# Side-chain swaps in a nanobody against a Thiobacillus DUF3077 protein

The starting design is a 121-residue nanobody modelled against a largely helical site on a DUF3077 domain-containing protein from an unclassified Thiobacillus.

Target sequence: MAESNSTQHQSNDRTINFAAPAGPFYRLHDDVTIADIHDQLGARIAQLHAMLCMVTGEGIESFSSWSTEVQGDYLWTCSMMAAECKELMNHV

Starting nanobody: QVQLQESGGGLVQPGGSLRLSCAASGRLSSTYLNSWFRQAPGKEREFVATALLSAGLTFYADSVQGRFTVSRDNAKNTVYLQMNSLKPEDTAVYYCAITQPTDDGKGKTYWGQGTQVTVSS

Here is the predicted structure of the unmutated complex.
Amino acid sequence: MAESNSTQHQSNDRTINFAAPAGPFYRLHDDVTIADIHDQLGARIAQLHAMLCMVTGEGIESFSSWSTEVQGDYLWTCSMMAAECKELMNHV
Amino acid sequence: QVQLQESGGGLVQPGGSLRLSCAASGRLSSTYLNSWFRQAPGKEREFVATALLSAGLTFYADSVQGRFTVSRDNAKNTVYLQMNSLKPEDTAVYYCAITQPTDDGKGKTYWGQGTQVTVSS
Repeated sequence: MAESNSTQHQSNDRTINFAAPAGPFYRLHDDVTIADIHDQLGARIAQLHAMLCMVTGEGIESFSSWSTEVQGDYLWTCSMMAAECKELMNHV
Repeated sequence: QVQLQESGGGLVQPGGSLRLSCAASGRLSSTYLNSWFRQAPGKEREFVATALLSAGLTFYADSVQGRFTVSRDNAKNTVYLQMNSLKPEDTAVYYCAITQPTDDGKGKTYWGQGTQVTVSS
């Protein structure tokens, strides 16, 4: 089998690790294709963008009224989505 | 363009349950936050819960954590706040809000008119 001309190590690594050392990670099932990974990447980018939109503009007033713990959890979730996107990019 | 109508409020004894409904008319984005707030007489409006249900993400104020649950019925364009183990301090007007993305990359928030919840012996 000819090796890929890609310099991306992760094309042969089935683990998506974006929250090391203690955070979540997952392993791609053998049936998952590059097209599936690309679709997942697109979905996460869309979710991240929407989450950030919704706490700006008129959404900032609502966000400002949340407890600091909820604000932190929401933004941490955004950070993890961004980290997942970065890792997924190494597999497409 | 989006109008929200809350329902399901009423009088209930301590320890009881109520389910509030928030029906949306008009066009919702595929992605939106559903938030719930409450306001007791003479107090400022207080955060209760917010959810991005399309992604399975829910966030609750400490005072309601474990007692309240946000959910939705996709077929009816309706979101719900299930309130269990109600206490007198939960007495308030409850407001539904929906925030969704707009073309300028910011959020737009729509508010319901509120529904009264009274928890009393």

Numbering runs sequentially along each chain, not by an antibody scheme. All structures and outcomes here are computed, and none has been checked by experiment.

The nanobody's CDR1, CDR2 and framework cover a hydrophobic patch formed by target M51, M54, W66, V70 and Y74. CDR3 reaches the loop beside target C53, where binder K108 forms a salt bridge with target E58. Binder D62 lies near the like-charged target E69. Every swap is made in the nanobody, and each trial is compared with the parent sequence, the best design so far.

## Trial 1: L57M

L57M is predicted to be tolerated, with no clear gain or loss. In CDR2, methionine rests against target M51 and T77 just as leucine does, so the two similarly sized hydrophobic side chains appear interchangeable here. The parent sequence keeps leucine.

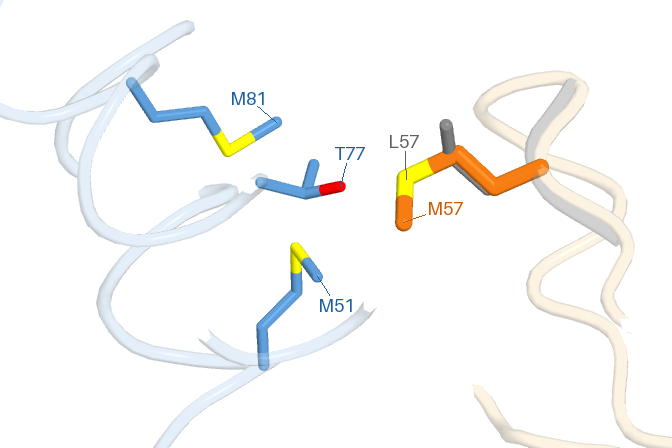
L57M near target M51, T77 and M81, with the old side chain gray, the new one orange and target residues blue. Each close-up shows one of several predicted models, with close polar atoms joined by dashes; the text goes by what most predictions agree on, which may be fewer bonds.

## Trial 2: L33A+T99D

With L33A+T99D, the modelled interface deteriorates. The variant has no reliable pose. In the parent sequence, CDR1's L33 touches target M54, W66 and Y74, while CDR3's T99 meets M54. Alanine removes hydrophobic bulk and aspartate brings charge to a nonpolar spot; either could be responsible. Neither is kept.

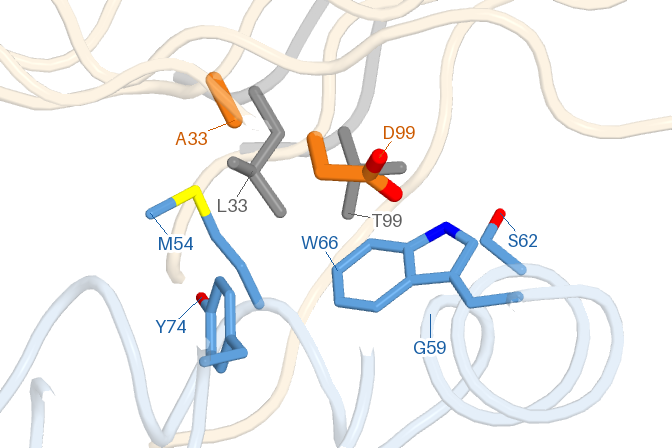
L33A+T99D with target M54, G59, S62, W66 and Y74.

## Trial 3: T50R+P101Y

T50R+P101Y is computed to be strongly unfavorable and is dropped. Binder T50 in CDR2 normally lies against target W66, and P101 in CDR3 against target C53 and M54. Both replacements are much larger and may crowd these sites, but the complex is too uncertain to show how.

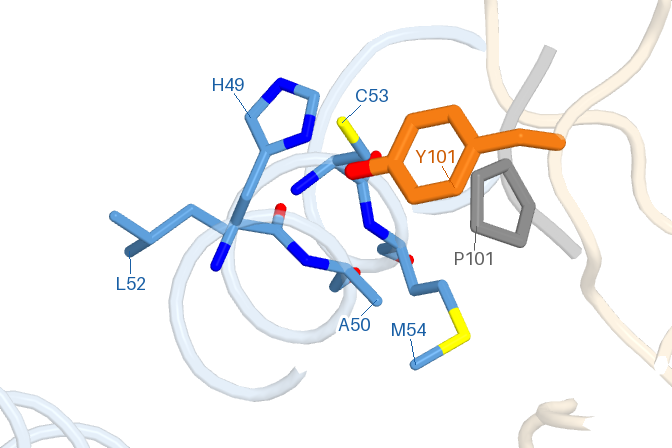
P101Y, laid onto the earlier design's pose, with target H49, A50, L52, C53 and M54.

## Trial 4: L52I+T99R

L52I+T99R is predicted to be severely damaging. No dependable binding mode emerges. Isoleucine moves the branch point of a CDR2 side chain that touches target M51, and arginine introduces a long, charged group beside target M54. Their effects cannot be separated, and both are discarded.

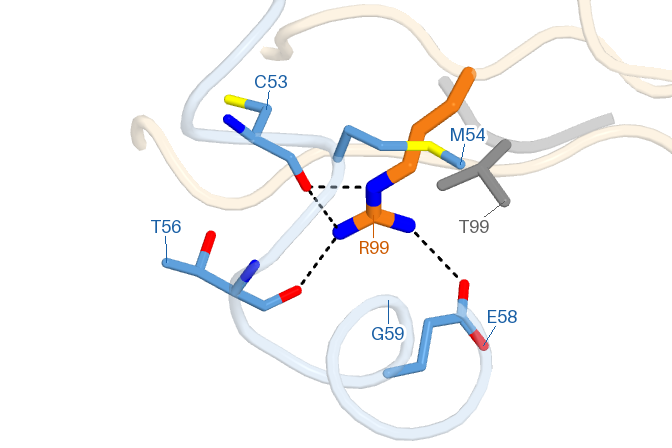
T99R with target C53, M54, T56, E58 and G59.

## Trial 5: T50E

The modelled interface deteriorates sharply with T50E. The nanobody's placement becomes uncertain from this swap alone. Threonine sits against target W66, where a longer side chain with a carboxylate probably finds neither room nor a charge partner. Threonine stays.

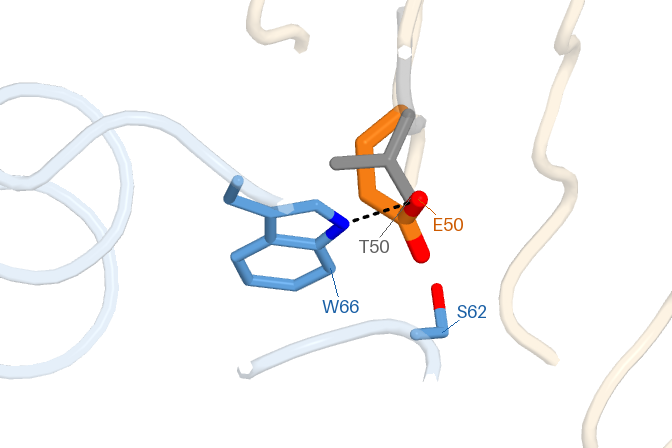
T50E beside target S62 and W66.

## Trial 6: L33R

L33R is computed to be highly unfavorable and is rejected. It leaves no trustworthy pose. Leucine nestles among target M54, W66 and Y74, and arginine's length and charge seem a poor match for that hydrophobic cluster.

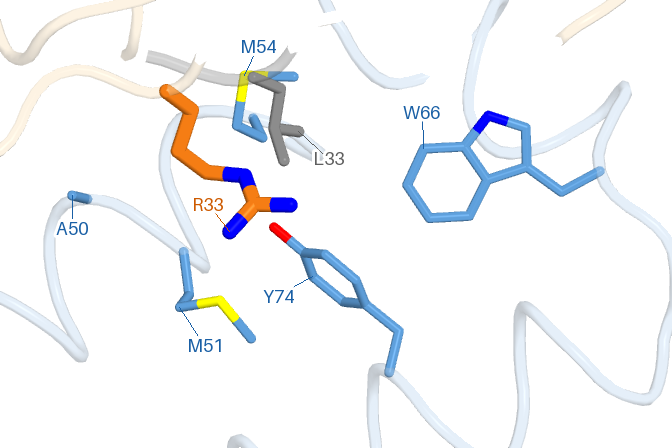
L33R among target A50, M51, M54, W66 and Y74.

## Trial 7: T50N+G107Y

For T50N+G107Y, the predicted damage is large. The model cannot place the nanobody with confidence. Asparagine puts a polar amide by target W66. In CDR3, G107 makes backbone-to-backbone hydrogen bonds with target C53, T56 and E58, a close approach that a tyrosine ring could obstruct. Either swap may be at fault, and neither carries forward.

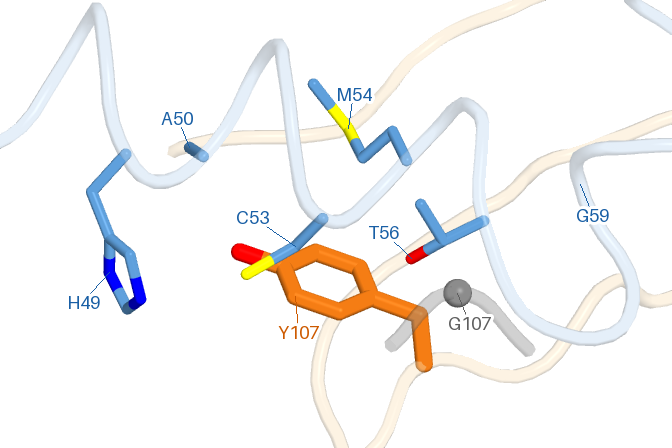
G107Y, laid onto the earlier design's pose, with target H49, A50, C53, M54, T56 and G59.

## Trial 8: L33I+F59I

L33I+F59I is computed to be unfavorable. Its pose is unreliable even though both positions stay hydrophobic. Isoleucine reshapes the side chain facing target M54, W66 and Y74, and in CDR2 it replaces the ring lying on target V70, D73 and Y74. Shape may matter at either site. The parent sequence is unchanged.

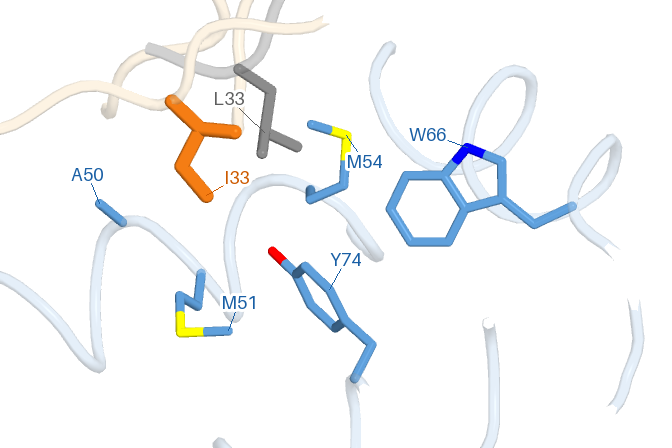
L33I with target A50, M51, M54, W66 and Y74.

## Trial 9: T31Y

With T31Y, the modelled interface improves. This CDR1 threonine touches target A50 and M54, whereas tyrosine lies along target A46, Q47 and A50. The small alanines plausibly leave a flat stretch of helix for the ring to cover. T31Y enters the parent sequence.

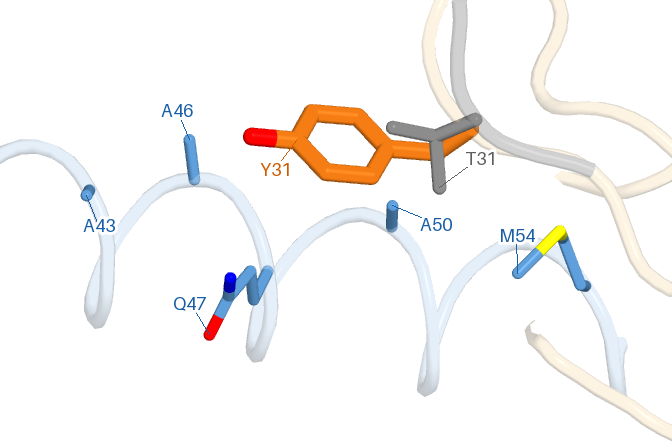
T31Y with target A43, A46, Q47, A50 and M54.

## Trial 10: S30G+F59W

S30G+F59W is predicted to be advantageous, and both swaps carry forward. Position 30 in CDR1 has no lasting target contact before or after. Tryptophan retains phenylalanine's contacts with target V70 and Y74 but not D73, and binder L57 loses touch with target T77. A broader ring may fit better, or glycine may relax CDR1; the contacts do not explain the gain.

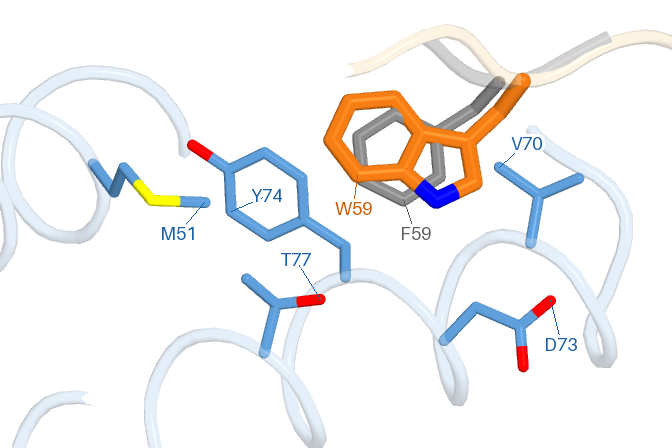
F59W with target M51, V70, D73, Y74 and T77.

## Trial 11: Y31L+G107T

Y31L+G107T is computed to be very unfavorable, so neither swap is retained. No convincing pose remains. Leucine removes the ring from target A46, Q47 and A50, while threonine adds a branched side chain where the binder's backbone meets the target loop. Crowding at 107 would also fit trial 7, but neither trial isolates it.

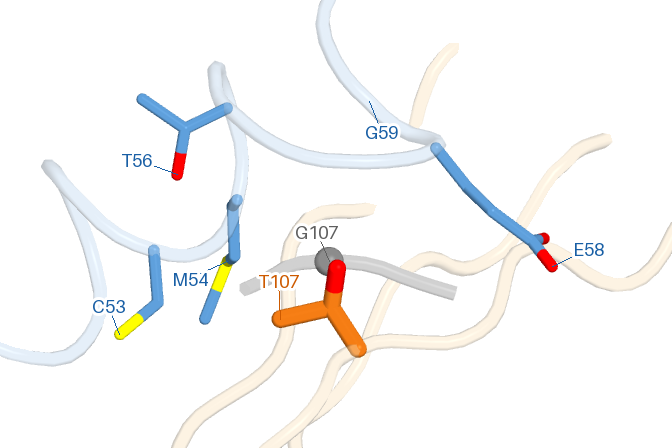
G107T with target C53, M54, T56, E58 and G59.

## Trial 12: W59Y

The modelled interface deteriorates with W59Y. Tyrosine keeps target V70 and Y74, adds D73 and hydrogen-bonds to T77. Binder L52 also reaches target M54, and binder L57 regains target T77. These added contacts do not explain the decline, though tryptophan's larger nonpolar face may suit the site better. Tryptophan stays.

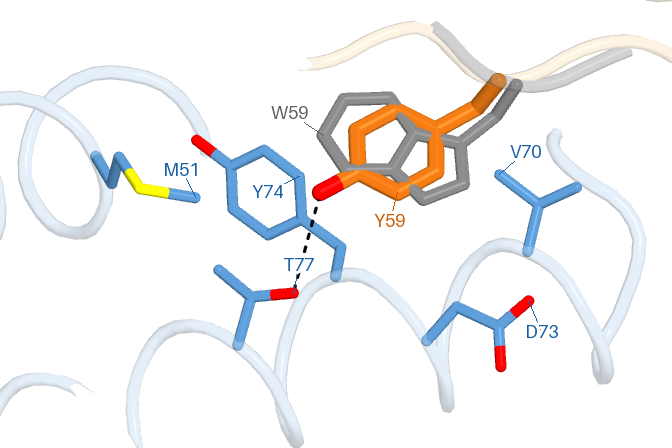
W59Y with target M51, V70, D73, Y74 and T77.

## Trial 13: L33P

L33P is predicted to be damaging and is set aside. Proline touches target A50 and M54 but gives up W66 and Y74. Binder Y31 loses its hold on the target helix, while binder Y32 meets target A50, and binder L52 and A55 meet target Q47. CDR1 appears to shift, and the new contacts seem not to make up for those lost.

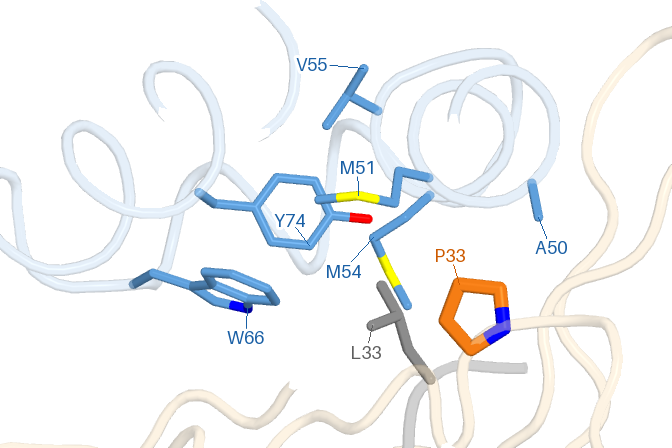
L33P with target A50, M51, M54, V55, W66 and Y74.

## Trial 14: A55M+T109L

A55M+T109L is computed to be favorable and becomes part of the parent sequence. In CDR2, alanine only grazes target Q47, whereas methionine lies against Q47 and M81. In CDR3, leucine preserves the backbone hydrogen bond to target E58 and adds packing on E58, E61 and S62.

Elsewhere, binder F37 gains target S65 and W66, and binder L52 gains target M54, although binder Y31 loses target A46. Both longer side chains probably bury more surface at the edges of the site, but neither can be credited alone.

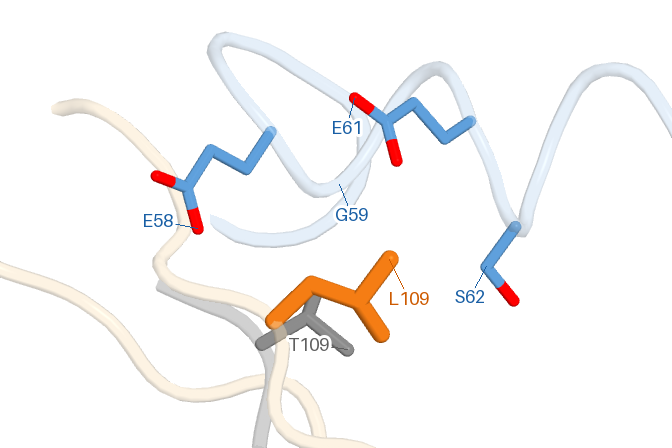
T109L with target E58, G59, E61 and S62.

## Trial 15: L33P

When L33P is made in the updated parent sequence, the modelled interface deteriorates severely. Proline now touches target A50 and M51, abandoning M54, W66 and Y74. Binder Y31 moves from target A50 toward A43 and A46, binder Y32 picks up A50, and binder F37 loses target S65 and W66. Leucine's reach into the aromatic cluster again appears important, and it stays.

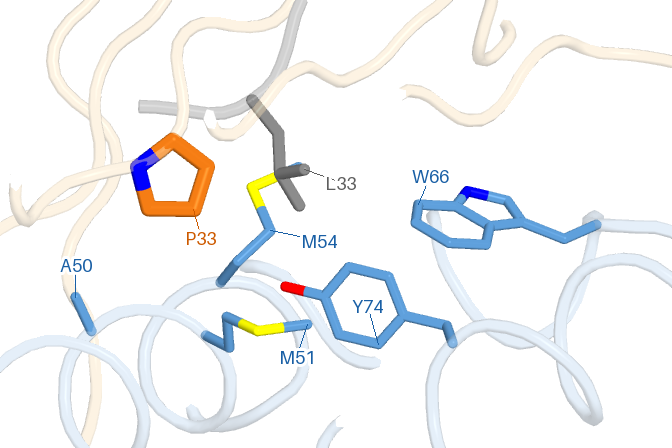
L33P with target A50, M51, M54, W66 and Y74.

## Trial 16: T50Y

T50Y is predicted to be heavily damaging and is not adopted. Tyrosine extends threonine's contact with target W66 to V70 and Y74, while binder F37 loses target S65. The added packing does not account for the decline. Every replacement tried here is larger than threonine, so limited space is a plausible common cause.

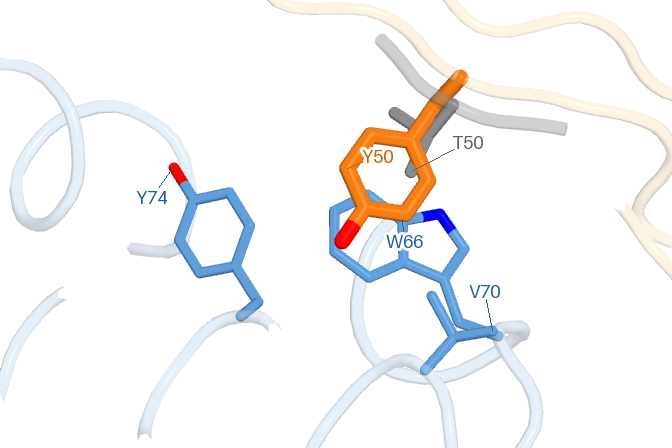
T50Y against target W66, V70 and Y74.

## The resulting design

The best design comes from trial 14 and carries S30G+T31Y+A55M+F59W+T109L. Its modelled interface is confident and far better than that of the start.

Final nanobody: QVQLQESGGGLVQPGGSLRLSCAASGRLSGYYLNSWFRQAPGKEREFVATALLSMGLTWYADSVQGRFTVSRDNAKNTVYLQMNSLKPEDTAVYYCAITQPTDDGKGKLYWGQGTQVTVSS

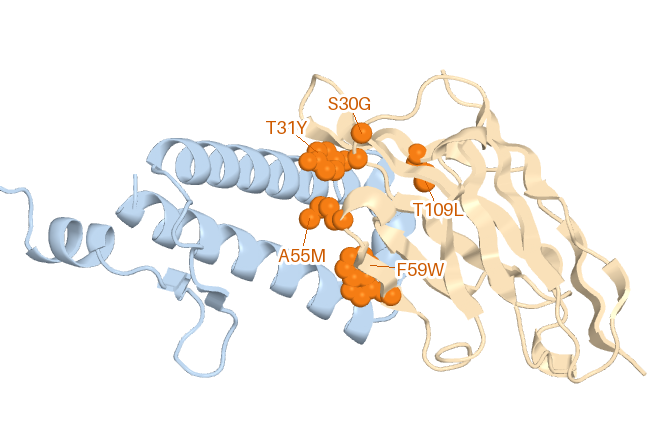
The final complex, with the target pale blue, the binder pale orange and side chains that differ from the start as orange spheres.

## What this target wants from a binder

The predictions favor a closely fitted hydrophobic center: binder L33 among target M54, W66 and Y74, compact T50 against target W66, and W59 over target V70 and Y74. Binder F37, F47, L52, T99 and P101 complete this packing, while position 57 accepts leucine or methionine.

At the edges, the models favor more bulk, with binder Y31 along target Q47 and A50 and, as a pair, binder M55 and L109 reaching toward target M81 and E61 respectively. They also support keeping the CDR3 backbone hydrogen bonds and the salt bridge from binder K108 to target E58.

The clearest predicted liabilities are charge or proline at binder position 33, and charge or a large ring at 50. Charge at 99 and any side chain at 107 also look risky, though that evidence comes only from paired swaps.